# Fitting a minibinder to a YlxR protein

A tyrosine sits among lysines on a helix of the YlxR domain-containing protein from Nautiliaceae, an aromatic ring in a strongly positive neighborhood. That helix and a set of arginine-rich strands form the site for a 94-residue minibinder.

Target sequence: MENEHKPIRMCVVCRKRLFQKELYRLQCKNRKLSPFDGFGRSFYVCDNCKNEKKFINYISKICKITKEKAKEEIVHFPFSILN

Starting binder: QLEELLENINEILRYALNMMFDFDIDLEEIEGLSEEDRKIIEFVIDIFSEVIASEEESEEVLDKTFDKISKEFPEVDSKELKKALKEVFEEIFQ

This is the structural model for those sequences.
Amino acid sequence: MENEHKPIRMCVVCRKRLFQKELYRLQCKNRKLSPFDGFGRSFYVCDNCKNEKKFINYISKICKITKEKAKEEIVHFPFSILN
Amino acid sequence: QLEELLENINEILRYALNMMFDFDIDLEEIEGLSEEDRKIIEFVIDIFSEVIASEEESEEVLDKTFDKISKEFPEVDSKELKKALKEVFEEIFQ
């Protein structure tokens, strides 16, 4: 009987190691914050950290956009879809 | 273990990158790493996380990361470290 593997990932802000399903899995596509579409490099953020300034800074650098644009991307992102 | 860091800086940085992004992080599956190597990787992860999420501009991230690692591990060759960091950040910031 095999054990089901439960991936553990790290929130990019607080560095807590949580089960993948307890995190929002995201990526940058065309300089926009988007849900992971199955291809490319993704990253994770927990619910507590998604509204922190550090996350804005992270998105600004990873997606190569301004902090103002990153804040807009986060504010308008439908996190409820990923649960 | 410091000699491994000097010889394997790119591998250490890639471990840190992979643990931050999109790789399965099962501590039980990282059995080949010594406690010293694991602490070095964790230190590098702390630096990456700090600098990427900081107020620093993107242009400053590489230099800031280089300064922090060089200060902690002054025995690491500066040219090799900067080359390795450039390759890692180019992969991250495609």

The tyrosine is target Y58. Every structure here, and every verdict on binding, is computed rather than measured. Each mutant is built from, and compared with, the best design so far, called the reference.

## The binder's outer helices

Binder M19, in helix 1, grazes target M10 and R17, while S58, in helix 3, grazes target K61. Do M19V and S58D weaken the interaction?

Prediction: Yes, it weakens, and the reference stays. The mutant has no reliable modelled pose, and such faint original contacts do not explain the loss.

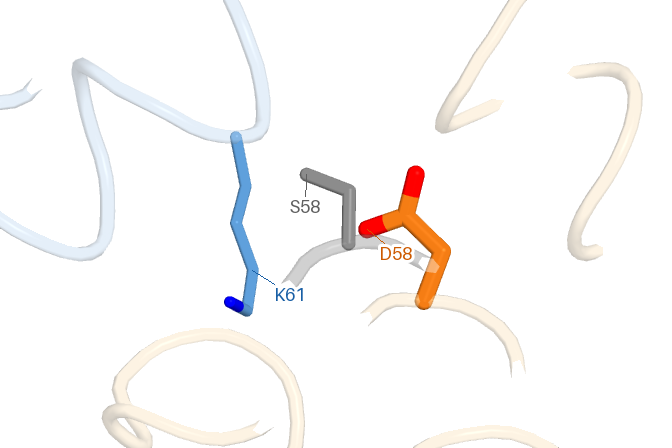
S58D beside target K61, with the old side chain gray, the new one orange and target residues blue. Each close-up shows one of several predicted models, with close polar atoms joined by dashes; the description keeps to bonds found in a majority of the models.

Binder F93, in helix 4, rests against target K61 and I62 and makes a backbone hydrogen bond with K64. True or false: F93I strengthens binding.

Prediction: False; binding is essentially unchanged, and F93 stays. Isoleucine only brushes those residues, while binder L17 gains contact with target R41. The aromatic ring seems dispensable, at least when another hydrophobic group replaces it.

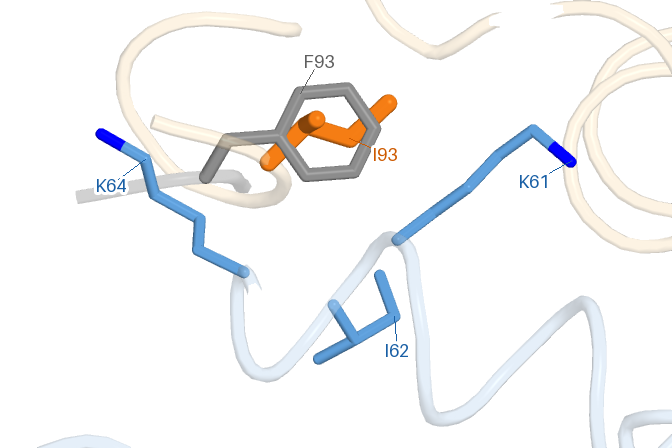
F93I with target K61, I62 and K64.

Binder M20, in helix 1, lightly touches target M10 and V12, and loop residue E29 has no lasting target contact. Is M20E with E29Q harmful or helpful?

Prediction: Very harmful, apparently, and the pair is dropped. No convincing pose emerges. Placing a charge beside hydrophobic target residues may be costly, though E29Q could contribute.

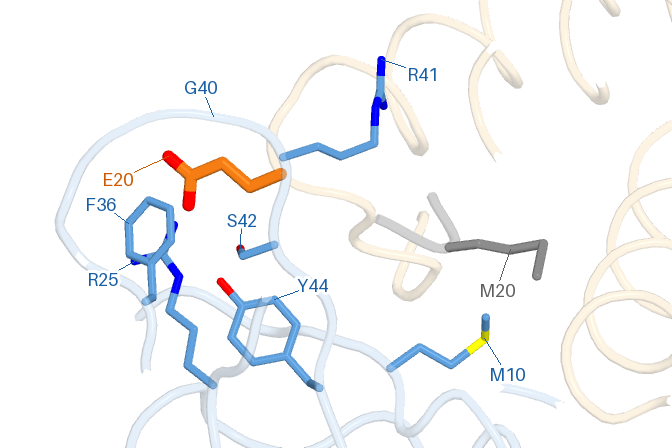
M20E laid onto the reference pose, with target residues including M10, R41 and Y44.

Binder E42, in helix 2, forms a salt bridge with target R17, and F93 leans on target K61 and I62. What do E42D and F93E do to affinity?

Prediction: They lower it sharply, and neither is kept. The binder can no longer be placed with confidence. Aspartate may be too short to reach R17, or glutamate may be a poor neighbor for nonpolar I62.

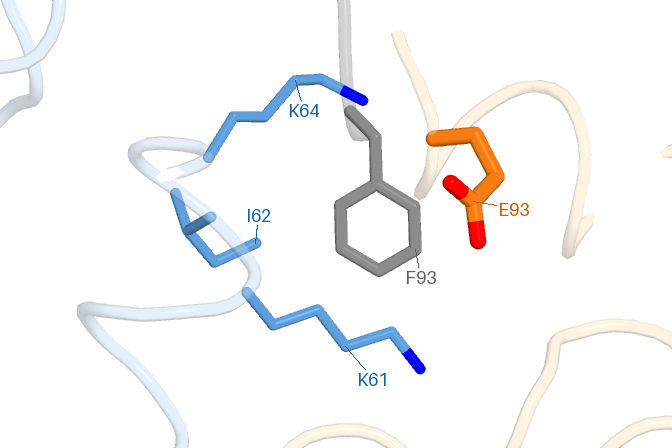
F93E with target K61, I62 and K64.

## Along the target's tyrosine helix

Binder S54, in the loop after helix 2, makes backbone hydrogen bonds with target N57 and K61, and binder F93 also meets K61. Do S54Y and F93W weaken or strengthen binding?

Prediction: They weaken it greatly and are discarded. There is no dependable pose. Both substitutions add bulk near K61, so crowding at either position is plausible.

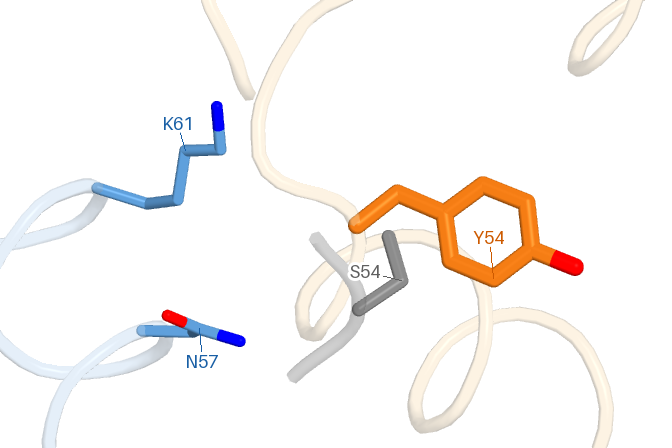
S54Y with target N57 and K61.

Next to S54 and its backbone bonds, binder E55 forms salt bridges with target K53 and K67. Do S54D and E55P weaken the interaction?

Prediction: Yes, severely, so the reference stands. The modelled complex is uncertain. Proline removes the charge behind those salt bridges and restricts the backbone, but the aspartate could also upset the loop.

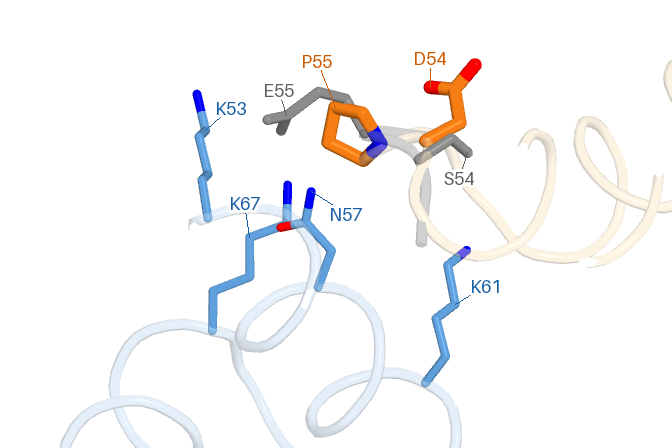
S54D and E55P with target K53, N57, K61 and K67.

Binder I52, in helix 2, nestles against target Y58 and I62 and has a backbone hydrogen bond with K61. True or false: I52L strengthens binding.

Prediction: True, binding improves, and this mutant becomes the reference. Leucine keeps those contacts and also lies against K61. It is the same size as isoleucine but branches farther from the backbone, which may fit better between the tyrosine ring and the lysine's hydrocarbon stem.

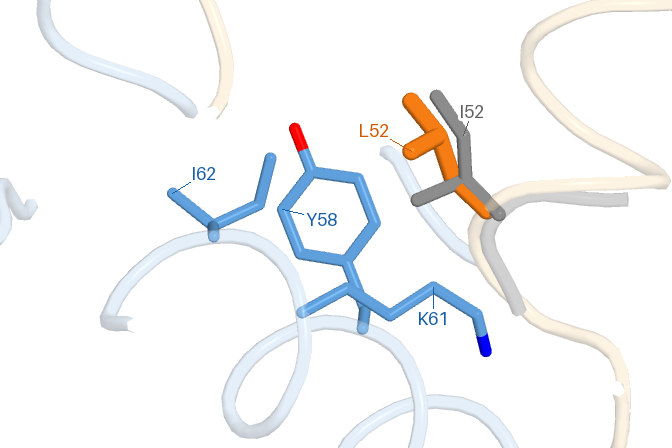
I52L with target Y58, K61 and I62.

Binder L17, in helix 1, touches target R41, while the new L52 sits among target Y58, K61 and I62. Is L17N with L52E harmful or helpful?

Prediction: Strongly harmful, apparently, so both leucines stay. No trustworthy pose is found. Glutamate would probably pay dearly to shed its water against Y58 and I62, and asparagine may disturb helix 1.

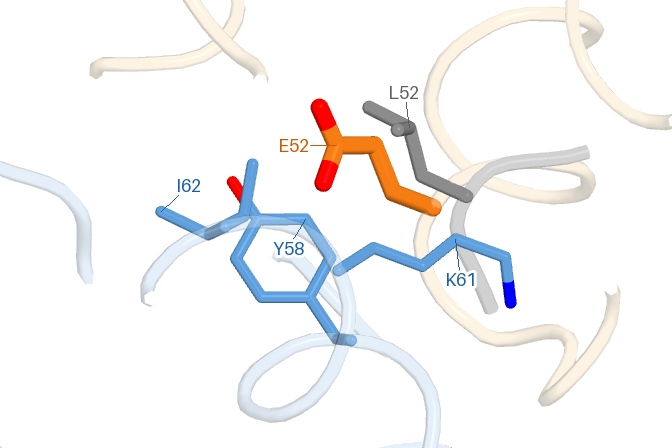
L52E laid onto the reference pose, with target Y58, K61 and I62.

Binder S54 still links to target N57 and K61 through backbone hydrogen bonds. What does S54E alone do to affinity?

Prediction: It lowers it steeply, and serine stays. The mutant has no clear placement, despite offering an acid to a lysine-rich surface. Tyrosine and aspartate here also belong to losing mutants, which suggests that the loop needs small, neutral serine to hold its shape.

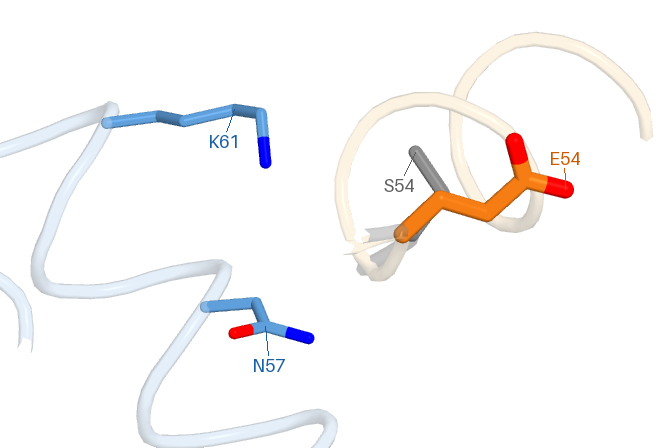
S54E with target N57 and K61.

## Helix 2 and its flanking loops

On helix 2, binder E42 and D46 form salt bridges with target R17 and R15, respectively. Do E42D and D46Y weaken or strengthen binding?

Prediction: They weaken it a great deal and are set aside. The pose is unresolved, but shortening one acid and removing the other could break both bridges. E42D appears in an earlier heavy loss too, though its effect is isolated in neither.

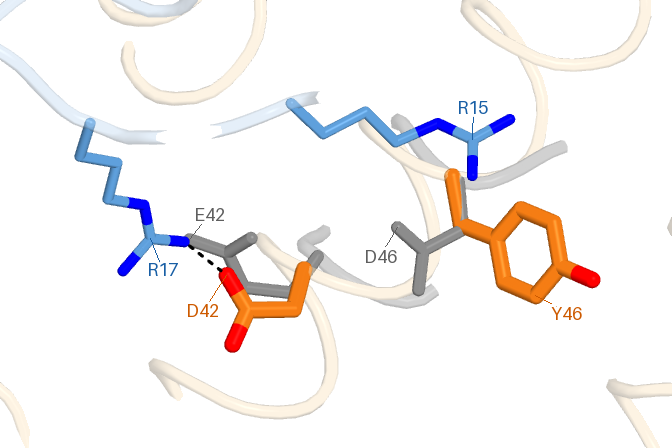
E42D and D46Y with target R15 and R17.

Binder E56, in the loop after helix 2, makes a backbone hydrogen bond with target K61. Does E56K weaken the interaction?

Prediction: Yes, it weakens it, and lysine is not kept. The backbone bond survives, but binder D22 loses its salt bridge to target R25, and binder E55 its hydrogen bond to target N57. Repulsion from the positive target is a likely cause.

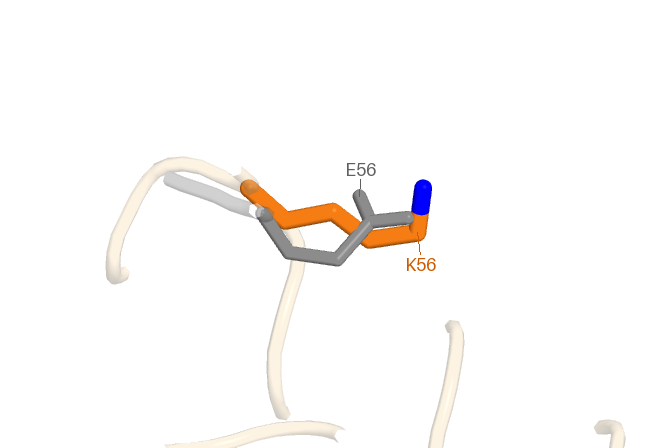
E56K, with no target residue close enough to be drawn.

Binder D22, in the loop after helix 1, pairs with target R9 and R25 and hydrogen-bonds to S42 and Y44. Binder L52 contacts target Y58, K61 and I62. True or false: D22G with L52Y strengthens binding.

Prediction: False; binding gets weaker, and the reference holds. Y52 retains leucine's contacts, but G22 only skims its former partners. Binder F21 comes away from target R41 and F43, although binder L27 picks up target R17. Losing the aspartate is the likelier cause, but tyrosine's bulk cannot be excluded.

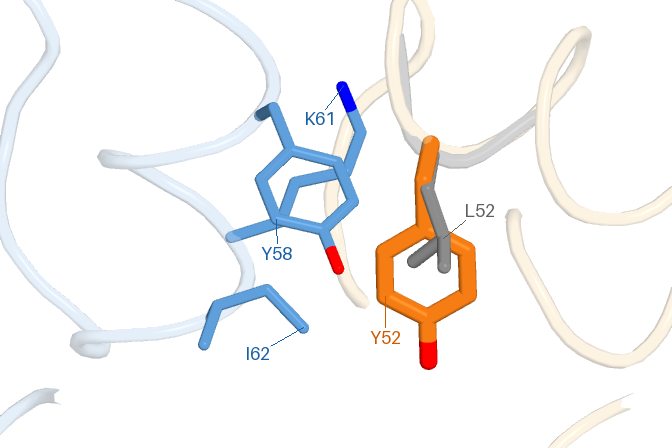
L52Y with target Y58, K61 and I62.

Binder loop residue L27 has no persistent target contact, and E56 has its backbone bond to target K61. Is L27F with E56L harmful or helpful?

Prediction: Helpful, apparently, and both enter the reference. F27 finds no consistent partner and L56 keeps the same bond, so the contacts do not explain the gain. Position 56 evidently can do without an acid, hinting that lysine's drawback is its positive charge.

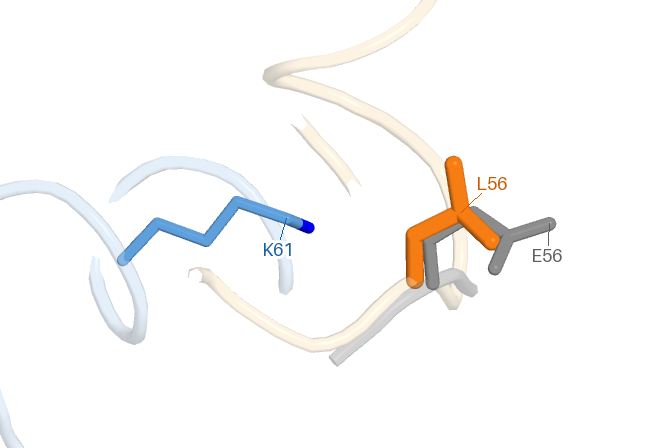
E56L with target K61.

## Across the target's arginine strands

Binder loop residue I25 makes no regular contact with the target, while S49, in helix 2, lies against target R15. What do I25G and S49L do to affinity?

Prediction: They raise it, and both are carried forward. L49 reaches target V12 as well as R15, and G25 just brushes target R9 and R25. Binder D22 takes over the R9 salt bridge from binder D24 and gains backbone hydrogen bonding with target S42. Leucine may add hydrophobic contact while glycine lets the loop settle, but their contributions cannot be separated.

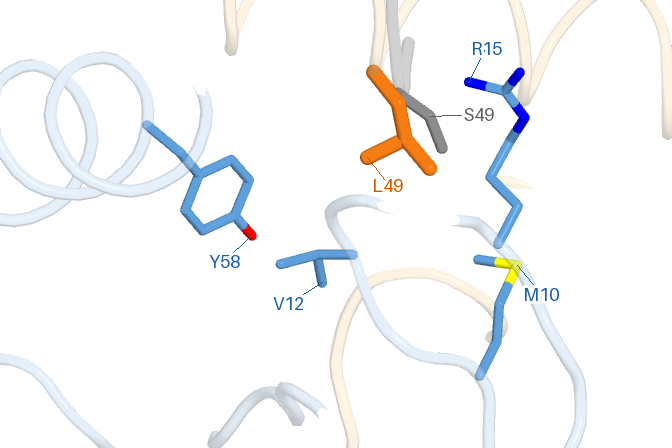
S49L with target M10, V12, R15 and Y58.

Binder loop residue F21 fits against target R41, F43 and I62, and its neighbor D22 engages target R9, R25, S42 and Y44. Do F21Y and D22G weaken or strengthen binding?

Prediction: They weaken it, and neither is adopted. Y21 keeps only R41, and G22 hardly reaches R9 and S42. Binder F27 and E29 also lose contacts they have by now acquired with target R9 and R17, respectively. Both mutants carrying D22G fare worse, pointing to the aspartate, though tyrosine's hydroxyl may also sit poorly near F43 and I62.

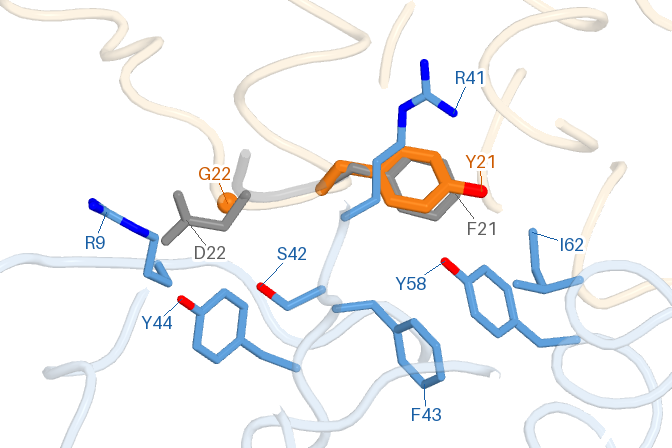
F21Y and D22G with target R9, R41, S42, F43, Y44, Y58 and I62.

Neither binder E28, in a loop, nor E50, in helix 2, holds a stable target contact. Do E28A and E50D weaken the interaction?

Prediction: No, it is essentially unaffected, and the reference is retained. A28 has no steady partner, but D50 forms a salt bridge with target R15, and binder L52 regains packing with target K61 and I62 that the current reference lacks. Losses may offset this, as binder F21 leaves target I62, D22 drops a backbone bond to target S42, and E29 parts from target R17.

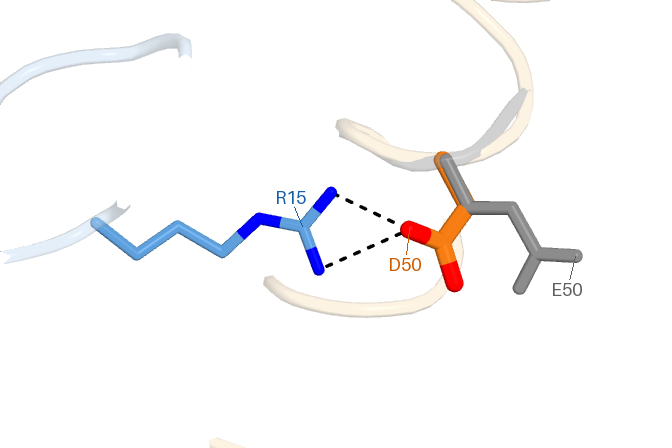
E50D with target R15.

## The whole interface

The best design carries I25G, L27F, S49L, I52L and E56L. It is predicted to bind far better than the starting binder, with a confidently modelled interface.

Final binder: QLEELLENINEILRYALNMMFDFDGDFEEIEGLSEEDRKIIEFVIDIFLEVLASELESEEVLDKTFDKISKEFPEVDSKELKKALKEVFEEIFQ

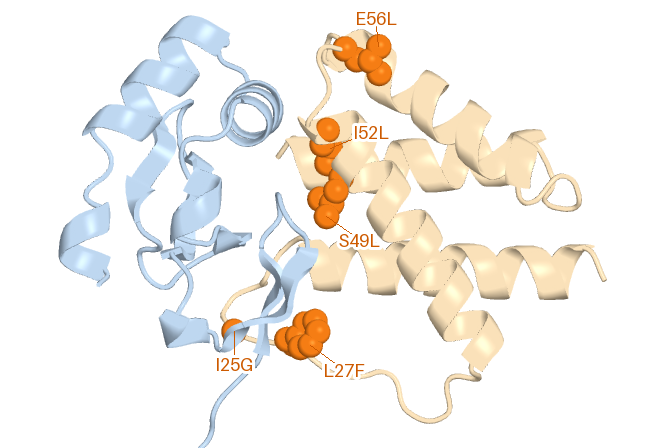
The final complex, with the target pale blue, the binder pale orange and side chains that differ from the start as orange spheres.

The predictions favor hydrophobic contacts bordered by well-placed acids. Leucine suits binder position 52, against target Y58, and is the only gain traced to a single substitution. Binder L49 and I45 cover target V12 and M10, while F21 meets target F43 and I62. Position 93 accepts phenylalanine or isoleucine.

The favored acids are binder D22 facing target R9 and R25, D46 facing R15, E29 facing R17, and E55 facing K53 and K67. Binder residues 52 to 56 also hydrogen-bond to the target helix, largely through backbone bonds, with serine preferred at 54. G25, F27, L49 and L56 are worth keeping, though each arrives as half of a pair.

The predictions argue against glutamate at 54 and lysine at 56. Less directly, they discourage charges at 20, 52 and 93, and removal of the acids at 22, 46 and 55. Even on this positive target, extra negative charge is no guarantee of better predicted binding.